# An antibody Fv against the HPr phosphocarrier protein

A phenylalanine on a short helix, with a methionine one turn away, marked the centre of this site on an HPr family phosphocarrier protein from Eubacteriales. The binder was an antibody Fv. All structures and binding outcomes here were computed predictions, and none was measured in an assay.

Target sequence: MQSKVSTRIHIETVAKVKEFVRVISEQPLDAELRSGRFVVDAKSIMGIFSLNISEPVELVLSGEEEDVEKAMAALSSILV

Starting Fv: VH: QVQLQQSGPEDVKPGASVKISCKASGYPLLTPGLFWNWVKQSPGKGLEWLAHIAYLGFIEYNPSLKSRATLTVDKSSSTVYLELRSLTSEDSSVYYCARLKYTEDGITFDYWGQGTTVTVSS VL: DIVMTQTPSSLPVSLGDQASISCRSSQSLLDFLGINEVEWYLQKPGQSPKLLIYKASNRASGVPDRFSGSGSGTDFTLKISRVEAEDLGIYYCFQVLQIPLTFGAGTKLELK

Folding the sequences together gives this model.
Amino acid sequence: MQSKVSTRIHIETVAKVKEFVRVISEQPLDAELRSGRFVVDAKSIMGIFSLNISEPVELVLSGEEEDVEKAMAALSSILV
Amino acid sequence: QVQLQQSGPEDVKPGASVKISCKASGYPLLTPGLFWNWVKQSPGKGLEWLAHIAYLGFIEYNPSLKSRATLTVDKSSSTVYLELRSLTSEDSSVYYCARLKYTEDGITFDYWGQGTTVTVSS
Amino acid sequence: DIVMTQTPSSLPVSLGDQASISCRSSQSLLDFLGINEVEWYLQKPGQSPKLLIYKASNRASGVPDRFSGSGSGTDFTLKISRVEAEDLGIYYCFQVLQIPLTFGAGTKLELK
Repeated sequence: MQSKVSTRIHIETVAKVKEFVRVISEQPLDAELRSGRFVVDAKSIMGIFSLNISEPVELVLSGEEEDVEKAMAALSSILV
Repeated sequence: QVQLQQSGPEDVKPGASVKISCKASGYPLLTPGLFWNWVKQSPGKGLEWLAHIAYLGFIEYNPSLKSRATLTVDKSSSTVYLELRSLTSEDSSVYYCARLKYTEDGITFDYWGQGTTVTVSS
Repeated sequence: DIVMTQTPSSLPVSLGDQASISCRSSQSLLDFLGINEVEWYLQKPGQSPKLLIYKASNRASGVPDRFSGSGSGTDFTLKISRVEAEDLGIYYCFQVLQIPLTFGAGTKLELK
């Protein structure tokens, strides 16, 4: 079963960005960050620093329902 | 309009260090979507990306230089610095600073400094 | 590291000739959206590099339509339909997909 979940995250420091990328890169799913009209690969540090991450941004996870649920649980400490 | 003004030429001995600078005018230095880069151009070898600094001060280095280079920024003067240590003749090159910008059209270099010549000779 | 292999290293031409420059990457340059993160730059004598093509095939603003880029994945080509004197210099392909960012070794477009 495919699932698509959108949530807001706040990764406003380099340390948080590194931890987020470490966790999200382990997940077998597509992950995007969005800010306004911009869409970047959530697994790419260069992509992330293209966005204004001093404010919360939208995280969109897409994949198998079980994988999306697992990823949300793994990211719980940075969810808004 | 953005202008990138680099420091002048350096003549140094092997084993020494140099610190070269790039002053950016016309736009805030640490802004989302901007990456301030150093690019080396050596005779006969073309262009080599060395390092960049991004928003919030995140820095990435080419692994070939990770132990010999330090990139820093002075926000008050809008200046980016590259320090290179333990220089050899292989480091004799022109060093450019360049701005990489993320837009809806992608990630491209849009402004370059005039280049700084570093000559390492005994 | 992604290696960008550029051929030829030197390309002698007469004005009005068509020129073709090849760039081959050691890995696919398609990003997560299926977009080729490949760019072409021209460095004229005494100048810094200037963007010609981005995303493999899009001309930058102000670049004449005699320049065209093509290719996908690992094989990319820059073509100049009719070489003019202002086109002489060194052409570099560049990948912006992953760190370290890497250039091809350059192709010198020069008069015969």

Binder residues carry the prefix H: (heavy chain) or L: (light chain), and target residues carry none. Numbering is sequential along each chain and follows no antibody scheme.

In the starting model, CDR-H1 and CDR-H2 surrounded that phenylalanine, Phe49, while H:Phe35, H:His52 and H:Ile107 met the methionine, Met46. H:Tyr102 and L:Phe32 lay against the strand running from Phe38 to Asp41. Each candidate was built on, and compared with, the best design so far, called the parent sequence.

## H:p.Pro32Tyr

For the H:p.Pro32Tyr variant, predicted affinity rose relative to the parent sequence. Proline at this CDR-H1 position had touched only Asn52, whereas tyrosine lay along Ser50, Leu51 and Asn52. The larger ring probably covered more of the helix end and the following loop. The change was carried forward.

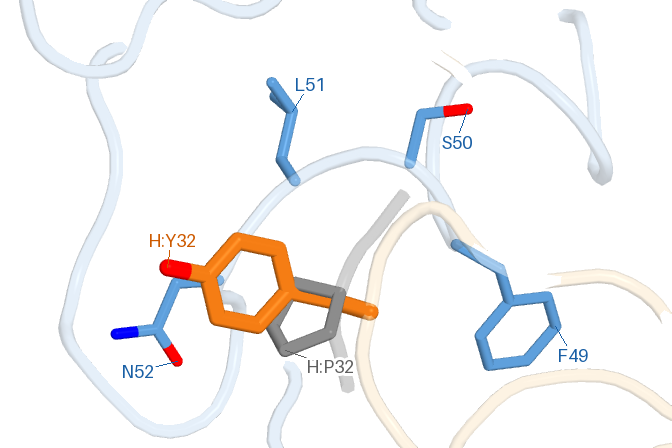
H:p.Pro32Tyr is shown beside Phe49, Ser50, Leu51 and Asn52, with the old side chain gray, the new one orange and the target's residues blue. In every panel, a dashed line is a polar contact in that particular model; the text goes by what most predictions agree on, which may be fewer bonds.

## H:p.Phe58Tyr + L:p.Phe32Leu

Next came H:p.Phe58Tyr + L:p.Phe32Leu, which tended to leave predicted binding alone. In CDR-H2, tyrosine kept the phenylalanine's contacts with Val14, Lys18, Ile45 and Phe49. In CDR-L1, leucine gave up Glu32, Val39 and Val40, kept Asp41 and reached Lys43, while neighbouring L:Leu33 picked up Glu32. Neither change was kept.

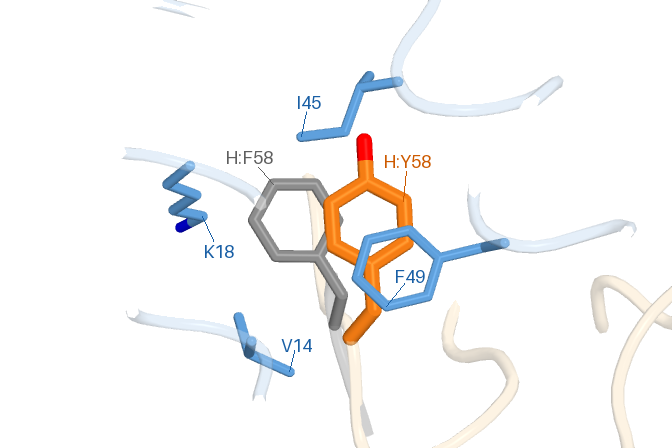
H:p.Phe58Tyr is shown with Val14, Lys18, Ile45 and Phe49.

## H:p.Leu56Asn

For H:p.Leu56Asn, the predicted outcome was a large loss of affinity. The CDR-H2 leucine had rested against Thr13, Phe49 and Ile53. The Fv now adopted a different pose, with asparagine touching Ile45 and hydrogen-bonding to Ser25 and the Lys43 backbone. A polar amide was probably a poor match for the largely nonpolar original patch, and leucine stayed.

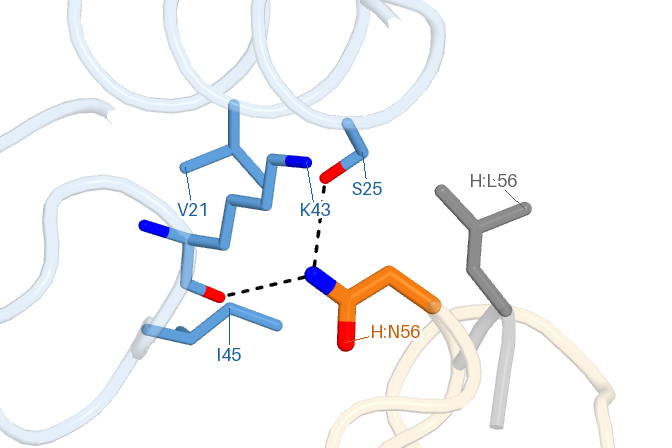
H:p.Leu56Asn is shown with Val21, Ser25, Lys43 and Ile45, the old binder laid onto the new pose.

## H:p.Leu29Ile + L:p.Leu33Arg

Upon H:p.Leu29Ile + L:p.Leu33Arg, the complex was predicted to form more readily. Neither leucine had made lasting contact with the target, nor did the new CDR-H1 isoleucine, and the CDR-L1 arginine only grazed Val39.

Elsewhere, H:Tyr55 gained hydrogen bonds to the Leu51 and Ile53 backbones, and H:Tyr102 reached Met46. H:Leu56 left Thr13, H:Glu104 left Arg37 and H:Ile107 left Met46. The benefit may have been indirect and could not be assigned to either change. Both entered the parent sequence.

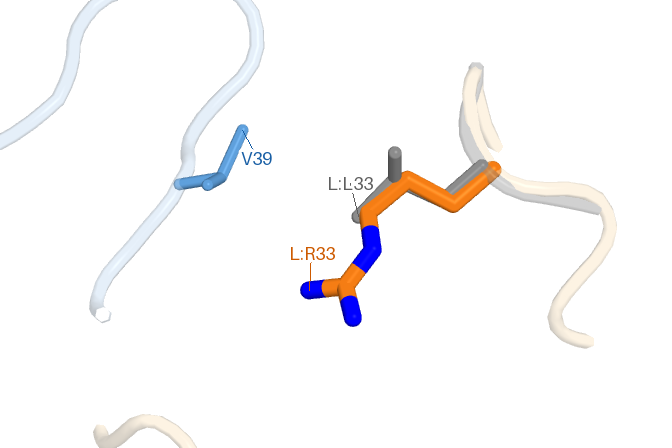
L:p.Leu33Arg is shown next to Val39.

## H:p.Phe58Gln

With H:p.Phe58Gln, predicted affinity stayed about level. Glutamine lost the ring's contact with Lys18 but still reached Val14, Ile45 and Phe49. This suggested that a long, flexible side chain could stand in for an aromatic one here. The parent sequence was unchanged.

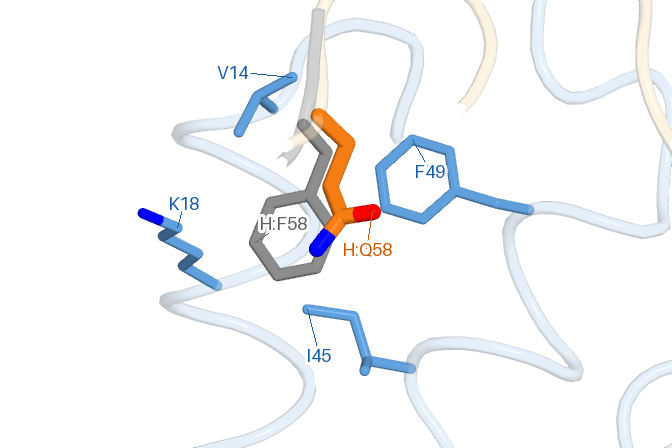
H:p.Phe58Gln is shown with Val14, Lys18, Ile45 and Phe49.

## H:p.Tyr32Val + H:p.Glu104Tyr

The pair H:p.Tyr32Val + H:p.Glu104Tyr tended to worsen predicted binding. Valine still touched Ser50, Leu51 and Asn52, and the new CDR-H3 tyrosine met Phe38 as glutamate had, so the contacts did not explain the loss. Valine may have covered the loop less fully, but the two effects could not be separated. Both changes were dropped.

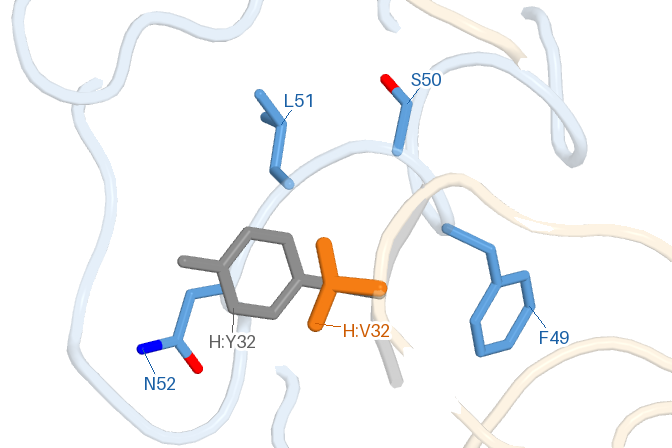
H:p.Tyr32Val is shown with Phe49, Ser50, Leu51 and Asn52.

## H:p.Lys101Leu + L:p.Ile99Val

The prediction for H:p.Lys101Leu + L:p.Ile99Val was a gain of affinity. Neither lysine nor leucine at this CDR-H3 position had a persistent target contact, and the smaller CDR-L3 valine met Met46 as isoleucine had. H:Leu56 regained Thr13, while H:Ala54 left Phe49 and H:Tyr55 lost its hydrogen bonds to the target backbone. These shifts offered no clear explanation. Both changes were carried forward together.

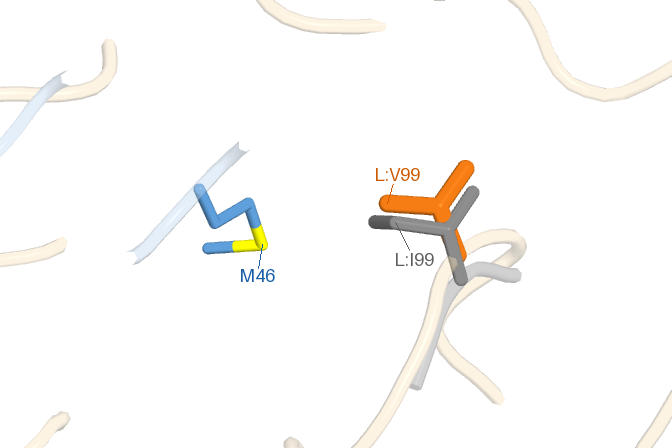
L:p.Ile99Val is shown against Met46.

## H:p.Glu104Ser

After H:p.Glu104Ser, the modelled complex formed about as readily as before. Serine kept the contact with Phe38, although H:Tyr102 lost its own. The glutamate's salt bridge to Arg37 in the starting model was already absent from the parent sequence, which may be why its charge was dispensable. The change was not adopted.

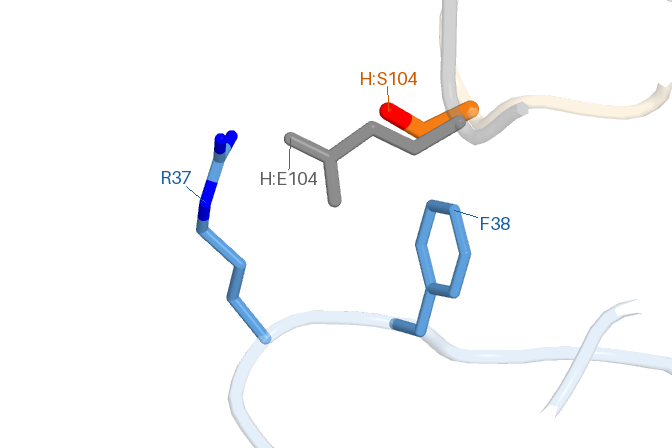
H:p.Glu104Ser is shown with Arg37 and Phe38.

## H:p.Tyr55Phe + H:p.Phe58Val

For the H:p.Tyr55Phe + H:p.Phe58Val variant, predicted affinity fell. Phenylalanine at H:55 kept the tyrosine's contacts with Phe49 and Ile53. Valine at H:58 held Val14 and Phe49 but lost Lys18 and Ile45, and H:Leu56 slipped off Ile53. Valine's short reach was a plausible cause, though the missing hydroxyl at H:55 could also have mattered. The candidate was set aside.

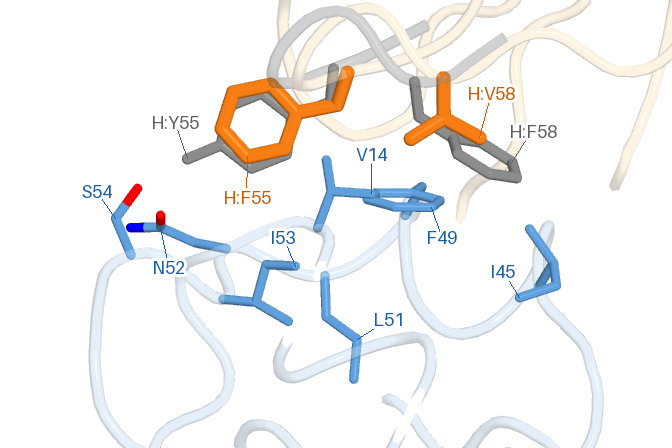
H:p.Tyr55Phe + H:p.Phe58Val is shown with Val14, Ile45, Phe49, Leu51, Asn52, Ile53 and Ser54.

## H:p.Tyr102Asn + L:p.Phe32Gly

Combining H:p.Tyr102Asn + L:p.Phe32Gly made predicted binding much worse. The CDR-H3 tyrosine had spanned Phe38, Met46, Gly47 and Ser50, whereas asparagine kept only Ser50, with a hydrogen bond. Glycine exchanged the light-chain ring's contacts with Glu32, Val39, Val40 and Asp41 for a backbone hydrogen bond to Asp41.

L:Arg33 engaged Val39 and Val40, and L:Leu101 met Met46, but H:Tyr55 left Phe49 and L:Val99 left Met46. The new contacts apparently could not make up for two missing rings. Neither change was kept.

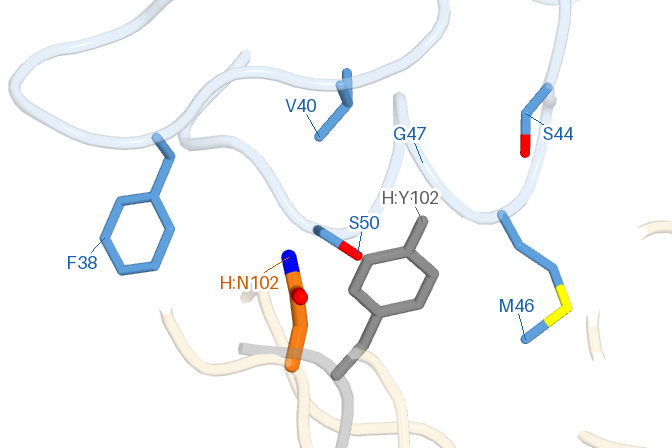
H:p.Tyr102Asn is shown with Phe38, Val40, Ser44, Met46, Gly47 and Ser50.

## H:p.Leu56Ala + L:p.Phe32Tyr

For H:p.Leu56Ala + L:p.Phe32Tyr, a large loss of affinity was predicted. Alanine lost Thr13 and Ile53 and only brushed Val14 and Phe49. The light-chain tyrosine hydrogen-bonded to Glu32 and kept Asp41, but left Val39 and Val40. H:Tyr32 gained a hydrogen bond to Asn52 while losing Ser50, H:Tyr55 left Phe49, and H:Tyr102 left Phe38.

Given the earlier asparagine result, removing H:Leu56 was the likelier cause, although this pair did not isolate it. The parent sequence stood.

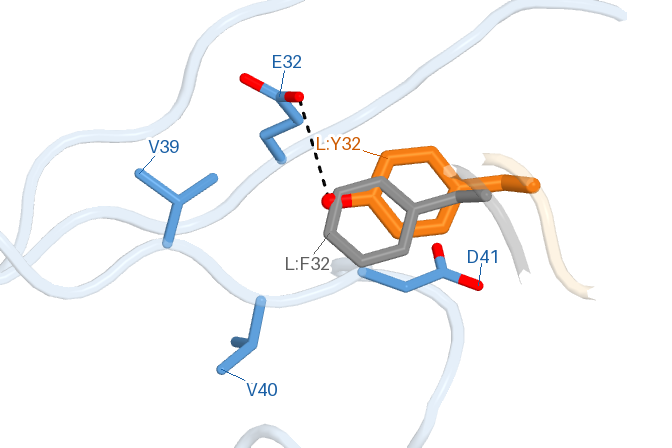
L:p.Phe32Tyr is shown with Glu32, Val39, Val40 and Asp41.

## H:p.Gly33Asp + H:p.Phe58Val

Upon H:p.Gly33Asp + H:p.Phe58Val, the complex was predicted to form far less readily. The Fv could not be placed reliably, so no new contacts could be read. The CDR-H1 glycine had made a backbone-to-backbone hydrogen bond with Phe49, a close approach that a charged side chain might obstruct. Valine at H:58 had also featured in an earlier predicted loss, so aspartate could not be blamed alone. Both changes were discarded.

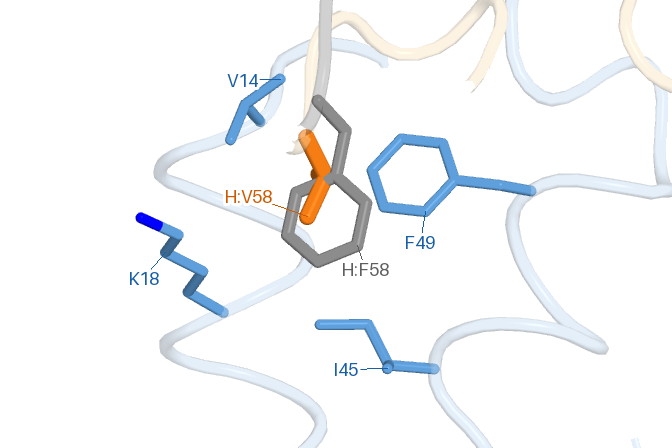
H:p.Phe58Val is shown with Val14, Lys18, Ile45 and Phe49, the variant laid onto the earlier design's pose.

## L:p.Leu101Met

For the L:p.Leu101Met variant, computed affinity held roughly level. The CDR-L3 leucine had only skimmed Met46, and the longer methionine settled against it. Other binder residues already surrounded Met46, so further contact may have added little. Leucine was retained.

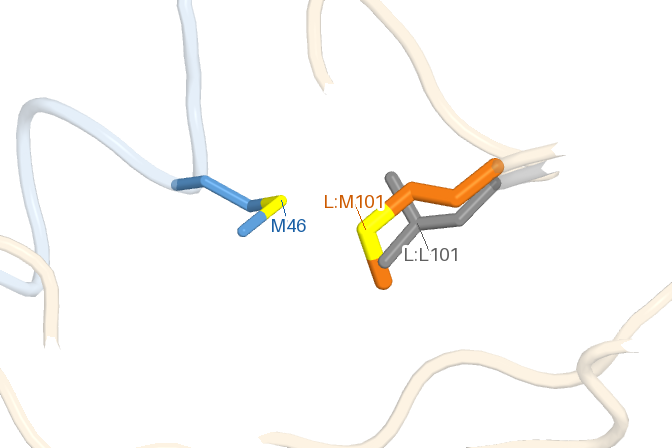
L:p.Leu101Met is shown against Met46.

## H:p.Phe58Trp + L:p.Phe32Leu

Introducing H:p.Phe58Trp + L:p.Phe32Leu tended to leave predicted binding where it was. Tryptophan kept the phenylalanine's partners and added Val17, while the light-chain leucine held only Asp41. H:Ala54 met Phe49, H:Glu60 met Ile45, and H:Leu56 traded Ile53 for Val14. Either both positions were tolerant or a gain offset a loss. Neither change was carried forward.

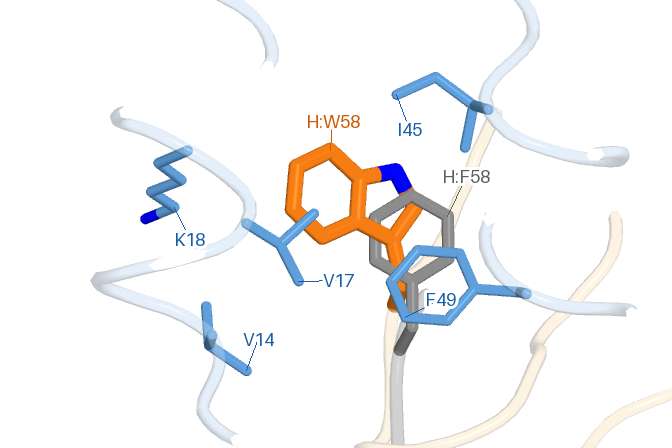
H:p.Phe58Trp is shown with Val14, Val17, Lys18, Ile45 and Phe49.

## H:p.Tyr32Leu

The predicted outcome of H:p.Tyr32Leu was a loss of affinity. Leucine kept Leu51 and Asn52 but missed Ser50, and H:Tyr55 lost Ile53. Alongside the proline and valine candidates, this suggested that tyrosine's broad ring suited the loop better than smaller aliphatic side chains did. Tyrosine stayed.

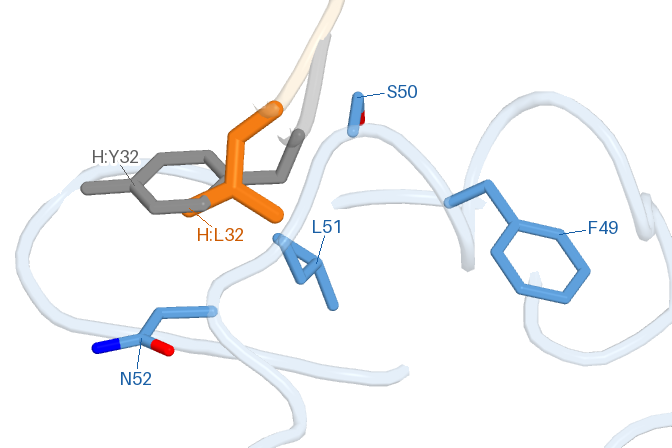
H:p.Tyr32Leu is shown with Phe49, Ser50, Leu51 and Asn52.

## L:p.Phe32Trp

With L:p.Phe32Trp, the complex was expected to form about as readily. Tryptophan covered Glu32, Val39, Val40 and Asp41, just as phenylalanine had. H:Tyr55 gained a hydrogen bond to Asn52, and L:Val99 lost Met46. The strand surface seemed to accept a larger ring without rewarding it, and the change was not kept.

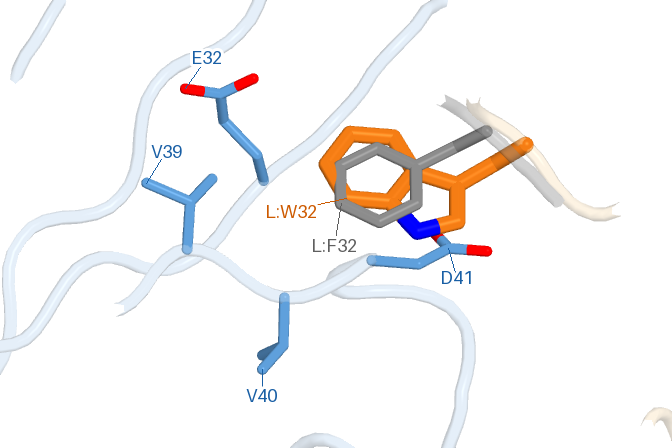
L:p.Phe32Trp is shown with Glu32, Val39, Val40 and Asp41.

## H:p.Phe35Tyr + H:p.Phe58Tyr

For the H:p.Phe35Tyr + H:p.Phe58Tyr variant, predicted affinity stayed about level. In CDR-H1, H:Tyr35 kept Met46 and Phe49 and added hydrogen bonds to the Met46 and Ser50 backbones. H:Tyr58 kept the phenylalanine's contacts, while L:Val99 lost Met46. The new bonds may only have repaid the cost of taking a hydroxyl out of water. The parent sequence was unchanged.

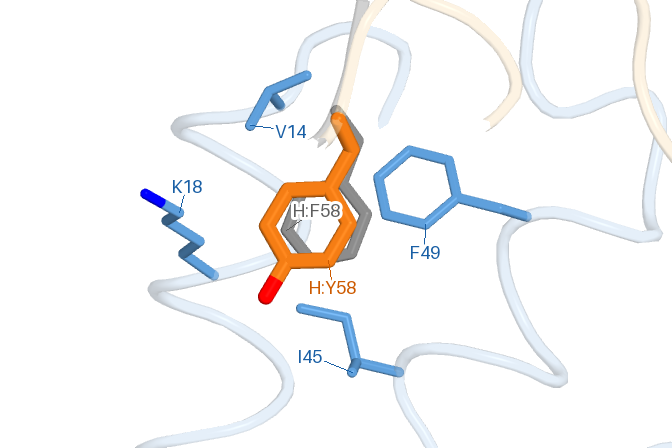
H:p.Phe58Tyr is shown with Val14, Lys18, Ile45 and Phe49.

## The resulting design

The best design carried H:p.Leu29Ile + H:p.Pro32Tyr + H:p.Lys101Leu + L:p.Leu33Arg + L:p.Ile99Val. It was predicted to bind far better than the starting Fv, and its interface was modelled with confidence.

Final Fv: VH: QVQLQQSGPEDVKPGASVKISCKASGYPILTYGLFWNWVKQSPGKGLEWLAHIAYLGFIEYNPSLKSRATLTVDKSSSTVYLELRSLTSEDSSVYYCARLLYTEDGITFDYWGQGTTVTVSS VL: DIVMTQTPSSLPVSLGDQASISCRSSQSLLDFRGINEVEWYLQKPGQSPKLLIYKASNRASGVPDRFSGSGSGTDFTLKISRVEAEDLGIYYCFQVLQVPLTFGAGTKLELK

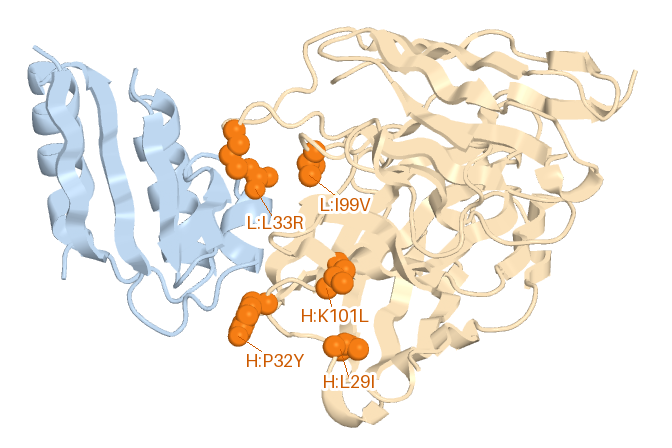
The whole final complex is shown with the target pale blue, the binder pale orange and the side chains that differ from the start as orange spheres.

## What the target wanted from a binder

The predictions favored a nonpolar enclosure around Phe49 and Met46. H:Phe35, H:Tyr55, H:Leu56 and H:Phe58 surrounded Phe49, with H:Gly33 bonded to its backbone. H:Phe35, H:His52, H:Leu100, H:Tyr102 and L:Val99 met Met46. The clearest preferences, each seen in single changes, were for tyrosine at H:32 along Ser50 to Asn52, and for hydrophobic leucine at H:56. Paired changes also supported keeping glycine at H:33 and a large ring at H:102.

The edges were more permissive. H:58 accepted aromatic rings or glutamine, L:32 accepted tryptophan and, in pairs, leucine, and H:104 did not need its charge. Extra hydrogen bonds or bulk did not by themselves bring a predicted gain.

The predictions argued against a polar side chain at H:56 and smaller aliphatic ones at H:32. With less certainty, since these came only in pairs, they also disfavored alanine at H:56, valine at H:58, aspartate at H:33, and removing the rings at H:102 and L:32 together.